The site on this DUF2584 family protein from Cyanophyceae poses a problem of mixed chemistry. A strand runs into a loop, presenting backbone groups that need precisely placed hydrogen-bond partners, histidine and proline rings that offer surfaces for packing, and nearby charges of both signs. The binder is an antibody Fv. All structures and effects on binding described here are computational predictions, not measurements.

Target sequence: MGMPCEVNSILKLKRSQGFPDHLKVGVKHQTSKEGYRIIPIDVPIALVDEDWVAHADIVIRKLTWENNKTTMEFEIKRIYSHPLSVK

Starting design: VH: QVQLVQSGAEVKKPGASVKVSCKAFGYTSLNYLIHWVRQAPGQGLEWVGWIAIRSGETRYAQKFQGRVTMTRDTSISTAYMELSRLRSDDTAVYYCARLEVTRRSFKASWGQGTMVTVSS VL: DIQMTQSPSSVSASVGDRVTIACQASQYITNQLNWYQQRPGKAPQLLIYAASTLQSGVPSRFSGSGSGTDFTLTINSLQPEDFATYYCQQAYAAPTTFGGGTKLEIK

The two are predicted to dock like this:
């Protein structure tokens, strides 16, 4: 039996959750989301805003589970020339 | 089906500003970008920046940072590009374009261009 | 920024000829490369996207190939309307960037 855990293949962030104001390649960010989440580390995944628009490839470098939160450190790897709706 | 219509030609003196408009027809959604691309006489295409129509988010080429401002008015489906402190080497045709990427296609619609001439 | 280098900058050719235009990206861009045709006094028009996919309405004498960093536009059996300037554009990373153009002139 495991703890409750959400599996994610993208990183979706609201602005209140730390969606970056400005995207710049190589910049690292930290964010936290409620609940424990399984999300890929060290591979490119899409950074998606609250409107389901993908803006960049990011790589999560560190994932920490504590106090029913998932804290993620991620790096911007490639900013898309055209943001893409994923819904 | 999508059409972009730009404002008319402008003649400006150095130091002035110009604001070019780009009206979109045939759209029912605000989920698109308008790119601005310029072309000096006899030269190639140079990207100036884009504006996201729904959010108003902008991104400018580094060369134009501090001199360009892109805005939009969603009520009339119109995007604007304002370039300030004009120089003679800003003389160019300025195009707006909707360049869309989907999973299955790429779509490109260009305005007719707006000639901006900067001369003393 | 990703630099796009086109070659040649101009080419003279006759109706019926086959012409090949090269475009090289300064870094890997997958197949996210577009080709445009621009006739004098007109806005650019999309010919090819995703390196090799013809836009609707584009004659089959146009073809594109390549992936990664090296791309080619080929025009088989040139027609009078094909004399124009051709641009590549990478659609992989912001900011989108264009090649310097290739002017195709009648011999």
């Amino acid at each position: 039996m495991g703890m409750p855990c959400e599996v994610n293949s993208i990183l979706k962030l609201k602005r209140s959750q730390g969606f970056p104001d400005h995207l710049k390649v190589g910049v690292k960010h930290q964010t936290s989301k409620e609940g424990y989440r399984i999300i890929p580390i060290d591979v490119p995944i899409a950074l998606v805003d609250e409107d389901w628009v993908a803006h960049a490839d990011i790589v999560i470098r560190k994932l920490t589970w504590e106090n029913n939160k998932t804290t993620m450190e991620f790096e911007i790897k490639r900013i898309y020339s055209h943001p893409l709706s994923v819904k | 089906q999508v059409q972009l219509v730009q404002s008319g030609a402008e003649v400006k003196k150095p130091g002035a500003s110009v604001k070019v408009s780009c009206k979109a027809f045939g759209y029912t959604s605000l989920n698109y970008l308008i790119h601005w691309v310029r072309q000096a006489p006899g030269q190639g295409l140079e990207w100036v920046g884009w504006i996201a129509i729904r959010s108003g988010e902008t991104r400018y080429a580094q060369k134009f940072q501090g001199r360009v401002t892109m805005t939009r008015d969603t009520s009339i489906s119109t995007a604007y590009m304002e370039l300030s402190r004009l120089r003679s080497d800003d003389t160019a045709v300025y195009y707006c374009a909707r360049l869309e990427v989907t999973r299955r296609s790429f779509k490109a619609s260009w305005g007719q261009g707006t000639m901006v001439t900067v001369s003393s | 920024d990703i630099q796009m280098t086109q070659s040649p900058s101009s080419v003279s050719a006759s109706v019926g000829d086959r012409v090949t235009i090269a475009c090289q990206a300064s870094q890997y861009i997958t197949n996210q490369l577009n080709w445009y045709q621009q006739r004098p006094g007109k806005a650019p028009q999309l010919l090819i996207y995703a390196a090799s996919t013809l836009q609707s309405g584009v004659p089959s004498r146009f073809s594109g190939s390549g992936s990664g960093t090296d791309f080619t536009l080929t025009i088989n059996s040139l027609q009078p309307e094909d004399f124009a300037t051709y641009y590549c554009q990478q659609a992989y990373a912001a900011p989108t960037t264009f090649g310097g153009g290739t002017k195709l002139e009648i011999k």

Numbering is sequential along each chain, and binder residues are marked VH or VL. At the start, VH H35, L99, V101 and F106 surround target H82, and VH L33 rests on target P83. VL residues 91 to 94, in CDR-L3, hydrogen-bond through their backbone to target R78, I79 and S81. Each design is made from the incumbent, the best so far, and its edits carry forward only if it takes that place.

## Design 1: VH 102

If T to S at position 102 of VH were made, binding would probably be untouched in the prediction. This CDR-H3 threonine only grazes target L84, and serine makes no lasting contact, so the lost methyl group seems dispensable.

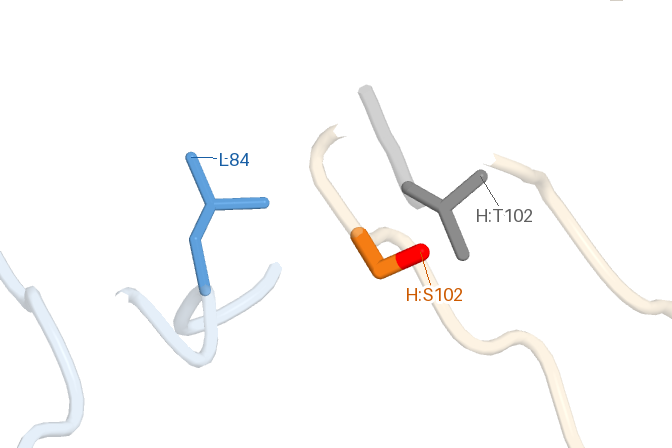
T to S at VH position 102 near target L84, with the old side chain gray, the new one orange and the target blue. The close-ups each come from a single predicted structure, whose polar contacts are dashed; some don't hold up in repeat predictions, and the text doesn't count them.

## Design 2: VH 101, VL 92

In the presence of V to N at position 101 of VH and Y to T at position 92 of VL, predicted binding appears diminished. The valine lies against target H82, while the tyrosine both packs against and hydrogen-bonds to target R78. The variant cannot be placed reliably, and either loss could be responsible.

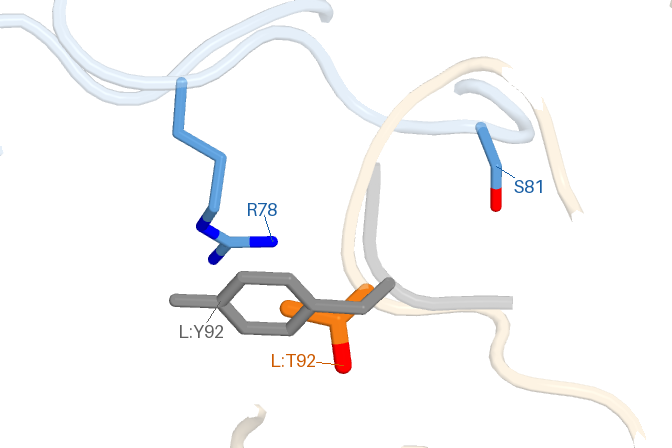
Y to T at VL position 92, with target R78 and S81.

## Design 3: VH 57 and 99, VL 93

Consider E to R at position 57 and L to K at position 99 of VH, with A to D at position 93 of VL, which together tend to worsen modelled binding. The glutamate has no stable partner, the leucine meets target H82 and the alanine meets target R78. Adding charge at two nonpolar contacts may be costly, although the new geometry is uncertain.

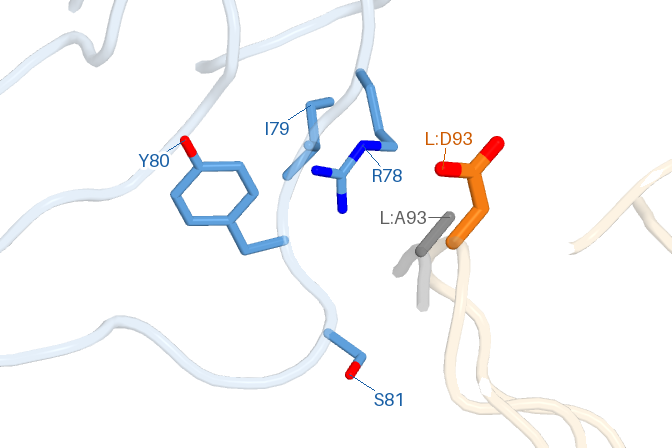
A to D at VL position 93, overlaid on the incumbent's pose beside target R78 to S81.

## Design 4: VH 106, VL 92

The likely effect of F to G at position 106 of VH and Y to F at position 92 of VL is that computed binding gets weaker. Glycine removes a ring beside target H82, and phenylalanine lacks the hydroxyl that can bond to target R78. No dependable structure emerges, and the two effects cannot be separated.

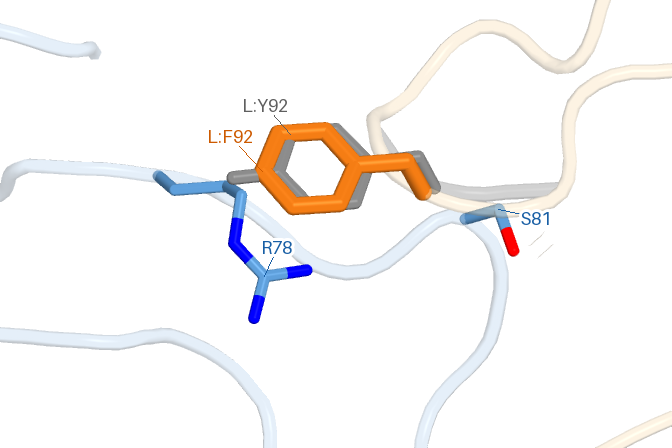
Y to F at VL position 92, with target R78 and S81.

## Design 5: VH 52

Here A to L at position 52 of VH raises predicted binding, and this design becomes the incumbent. Neither residue holds a steady target contact, but VH W50 now meets target P83 and bonds to the backbone of target S81, while VH V101 pairs backbones with target S85. The larger side chain may act indirectly, by settling the surrounding loops.

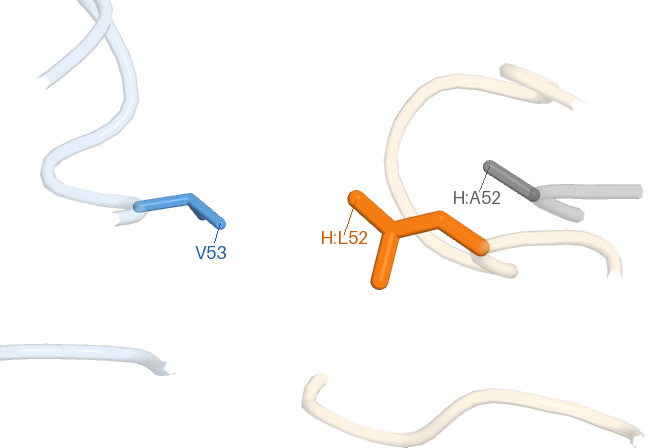
A to L at VH position 52, with target V53.

## Design 6: VH 57, VL 91 and 93

The variant with E to N at position 57 of VH, plus A to N at position 91 and A to E at position 93 of VL, is predicted to be about as able to bind. VH N57 removes a like charge near target D49, and VL N91 adds packing against target H82. However, VL E93 only skims target R78 and VH H35 loses target H82, so gains and losses plausibly cancel.

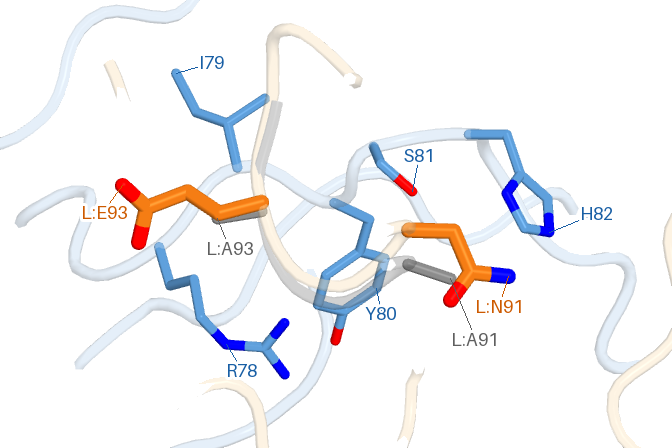
A to N at VL position 91 and A to E at 93, with target R78 to H82.

## Design 7: VH 106, VL 32 and 96

If F to M at position 106 of VH were made with Q to M at position 32 and T to R at position 96 of VL, predicted binding would be severely compromised. VL T96 sits against target H82, whereas the other two residues touch the target only lightly. A bulky arginine may crowd that histidine, but there is no trustworthy pose to confirm it.

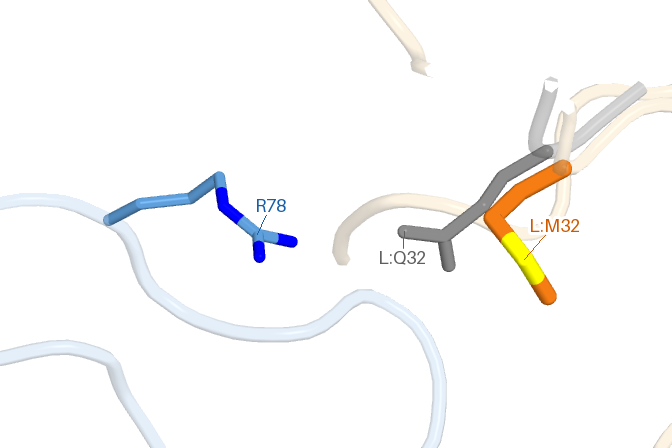
Q to M at VL position 32, overlaid on the incumbent's pose beside target R78.

## Design 8: VH 57, VL 92 and 94

In the presence of E to R at position 57 of VH, with Y to K at position 92 and A to L at position 94 of VL, modelled binding appears greatly diminished. The glutamate lies near target D49, and the original VL residues grip target R78 and I79. Disturbing that grip is a possible cause, though the variant's placement is unresolved.

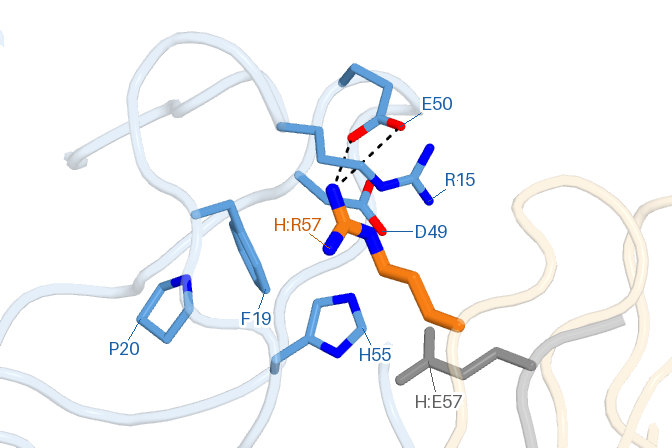
E to R at VH position 57, with target R15, F19, D49 and E50.

## Design 9: VH 33 and 54

Consider L to S at position 33 and R to K at position 54 of VH, which together improve predicted binding greatly and give a new incumbent. The lysine lies against target D51, where arginine had no lasting contact, and the serine gives up target P83. VH H35 also loses a hydrogen bond to target H82. These contacts do not explain so large a gain.

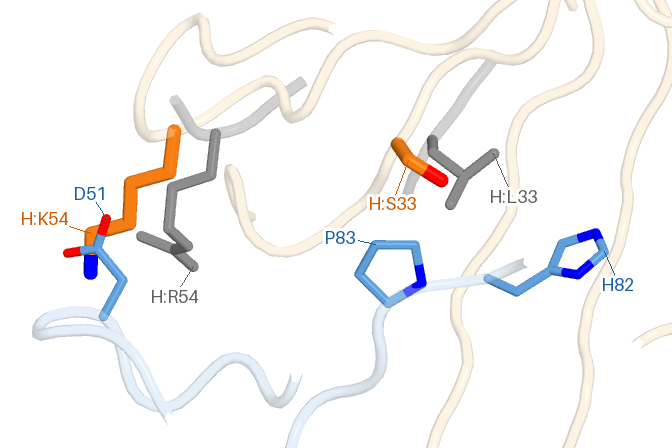
L to S at VH position 33 and R to K at 54, with target D51, H82 and P83.

## Design 10: VL 92

The likely effect of Y to K at position 92 of VL is that computed binding gets much weaker. Lysine keeps the packing and backbone bond to target R78, but loses the bond to target S81 and puts a positive charge beside the arginine. Repulsion and loss of the phenol ring probably both matter, and a new salt bridge from VH K54 to target D51 does not compensate.

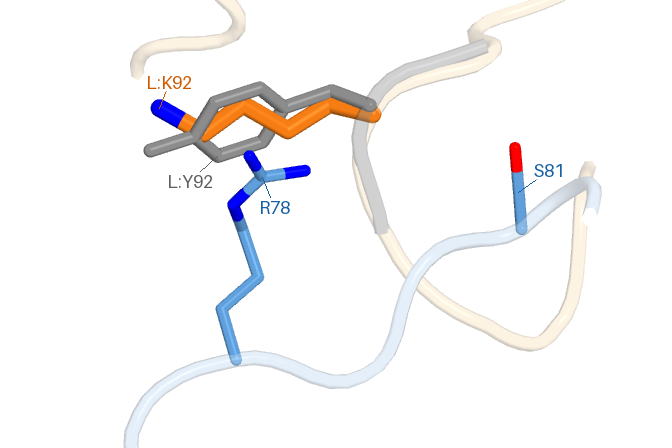
Y to K at VL position 92, with target R78 and S81.

## Design 11: VH 50 and 57, VL 32

Here W to Q at position 50 and E to W at position 57 of VH, with Q to Y at position 32 of VL, keep predicted binding roughly steady. VH Q50 largely withdraws from target P83, but VH L52 moves against it, perhaps compensating. VH W57 trades a salt bridge to target R15 and repulsion from target D49 for contact with target H55. VL Y32 remains peripheral.

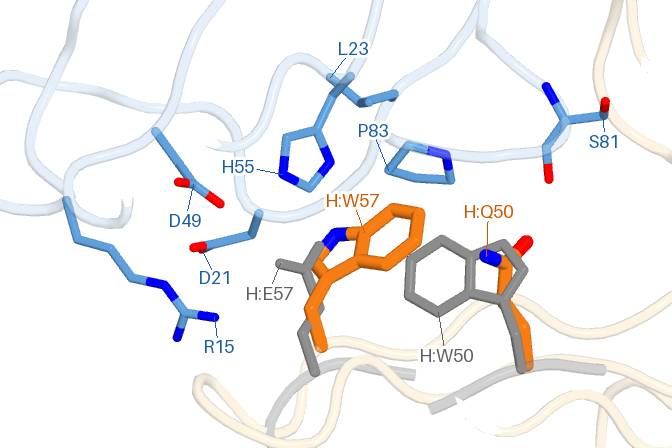
W to Q at VH position 50 and E to W at 57, with target R15, D49, H55 and P83.

## Design 12: VH 54, VL 93 and 94

The variant with K to G at position 54 of VH, plus A to D at position 93 and A to L at position 94 of VL, is predicted to be far less able to bind. VL D93 gains a salt bridge to target R78, and VL L94 keeps its backbone bond to target I79. Yet glycine abandons target D51, and VH V101 leaves target L84. Those losses may dominate, though no edit is isolated.

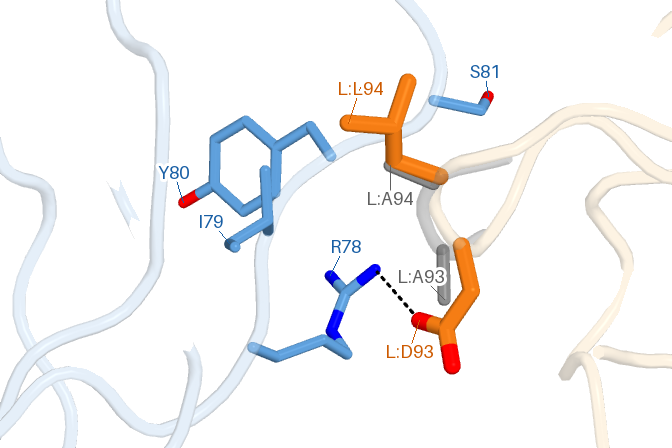
A to D at VL position 93 and A to L at 94, with target R78 to S81.

## Design 13: VH 50, 57 and 99

If W to Y at position 50, E to R at position 57 and L to Y at position 99 were made in VH, binding would be expected to improve, so this design becomes the incumbent. VH Y50 stays on target P83, joined by VH L52, and VH Y99 meets target H82 more fully. VH R57 forms salt bridges with target D49 and E50 and lies against target F19 and the like-charged R15. The credit belongs to the combination.

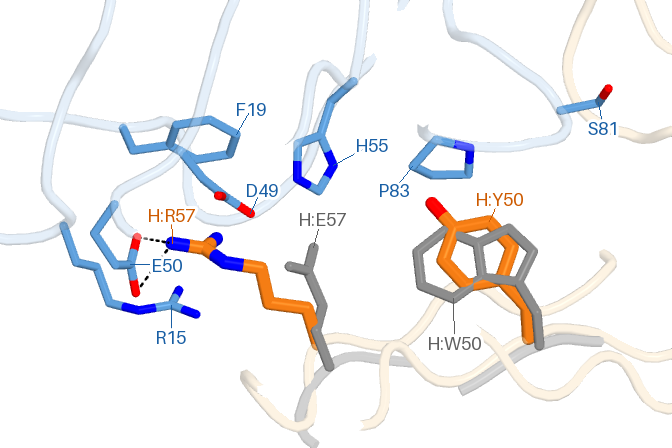
W to Y at VH position 50 and E to R at 57, with target R15, D49, E50 and P83.

## Design 14: VH 99

In the presence of Y to L at position 99 of VH, predicted binding appears essentially unaffected. Leucine also packs against target H82, suggesting that an aromatic ring is optional here. The incumbent keeps its tyrosine.

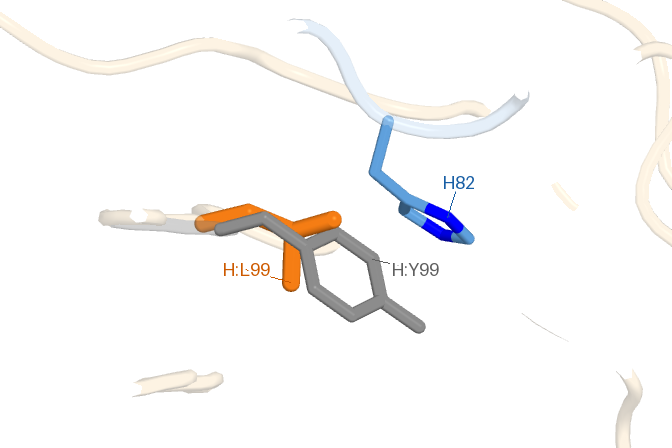
Y to L at VH position 99, with target H82.

## Design 15: VH 50, 55 and 57

Consider Y to P at position 50, S to P at position 55 and R to S at position 57 of VH, which together tend to worsen computed binding. VH P50 loses target P83, VH S57 loses the salt bridges, and VH P55 still only brushes target D51. Prolines restrict the backbone and may also distort CDR-H2.

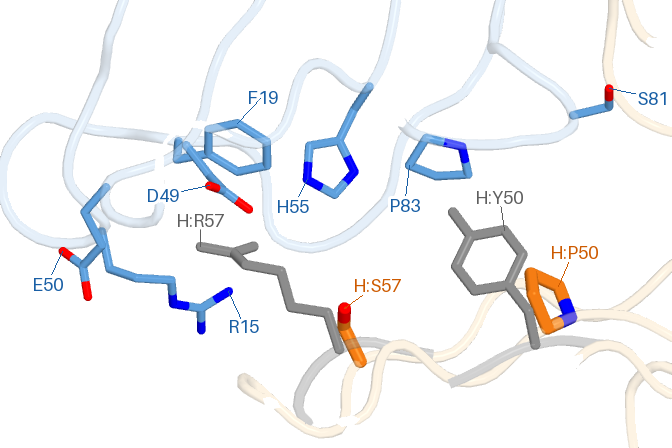
Y to P at VH position 50 and R to S at 57, with target D49, E50 and P83.

## Design 16: VH 57

The likely effect of R to S at position 57 of VH is that modelled binding gets neither stronger nor weaker. Serine gives up the bridges to target D49 and E50 and merely grazes target H55. Relief of repulsion from target R15 may offset this, which points toward the prolines in design 15.

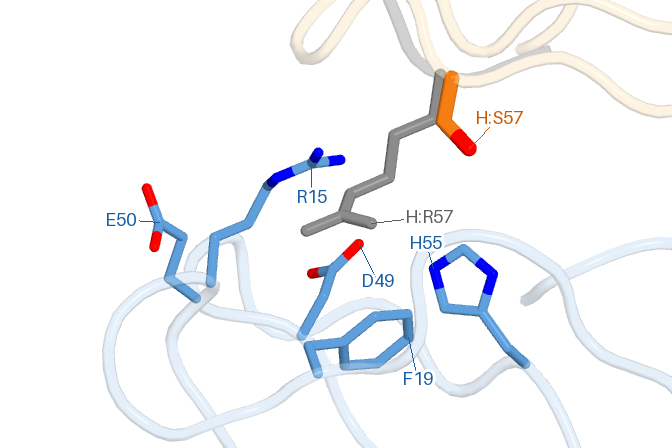
R to S at VH position 57, with target R15, D49, E50 and H55.

## Design 17: VH 35 and 99, VL 91

Here H to N at position 35 and Y to Q at position 99 of VH, with A to N at position 91 of VL, lower predicted binding. VH Q99 and VL N91 add hydrogen bonds to target H82 and S81 respectively, but VH N35 and VL T96 retreat from the histidine. The new bonds apparently fail to repay the lost packing.

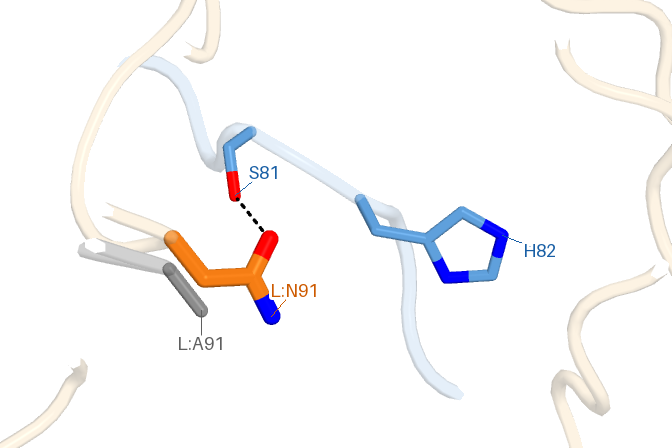
A to N at VL position 91, with target S81 and H82.

## What the site asks of a binder

Design 13 ranks best overall, with predicted binding far above the start. It carries VH S33, Y50, L52, K54, R57 and Y99, and VL is unchanged.

Final design: VH: QVQLVQSGAEVKKPGASVKVSCKAFGYTSLNYSIHWVRQAPGQGLEWVGYILIKSGRTRYAQKFQGRVTMTRDTSISTAYMELSRLRSDDTAVYYCARYEVTRRSFKASWGQGTMVTVSS VL: DIQMTQSPSSVSASVGDRVTIACQASQYITNQLNWYQQRPGKAPQLLIYAASTLQSGVPSRFSGSGSGTDFTLTINSLQPEDFATYYCQQAYAAPTTFGGGTKLEIK

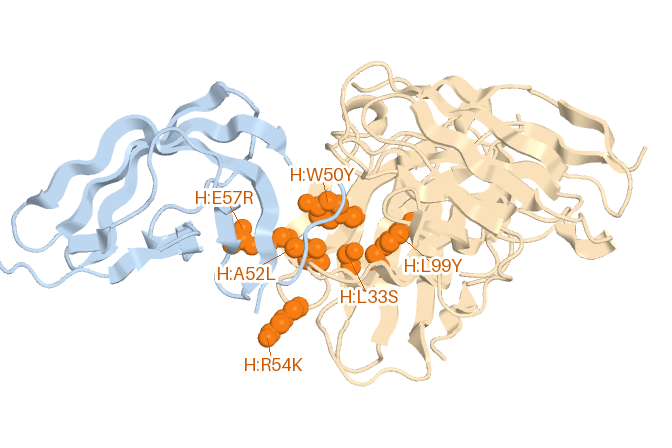
The final complex, with the target pale blue, the binder pale orange and side chains that differ from the start as orange spheres.

The predictions favor backbone hydrogen bonds from CDR-L3 to target R78, I79 and S81, and from VH V101 to target S85. They favor tyrosine at VL position 92: every design replacing it fares worse, although only lysine is tested alone. Around target H82 they favor close, uncharged packing from VH H35, VH F106, VL T96 and either tyrosine or leucine at VH position 99.

In VH CDR-H2, they favor leucine at 52, packing against target P83, and lysine at 54 near target D51, tested together with VH S33. VH position 57 is tolerant despite its salt bridges. They argue against positive charge at VL position 92 and, less certainly, against prolines in CDR-H2 or new charges and gaps around target H82.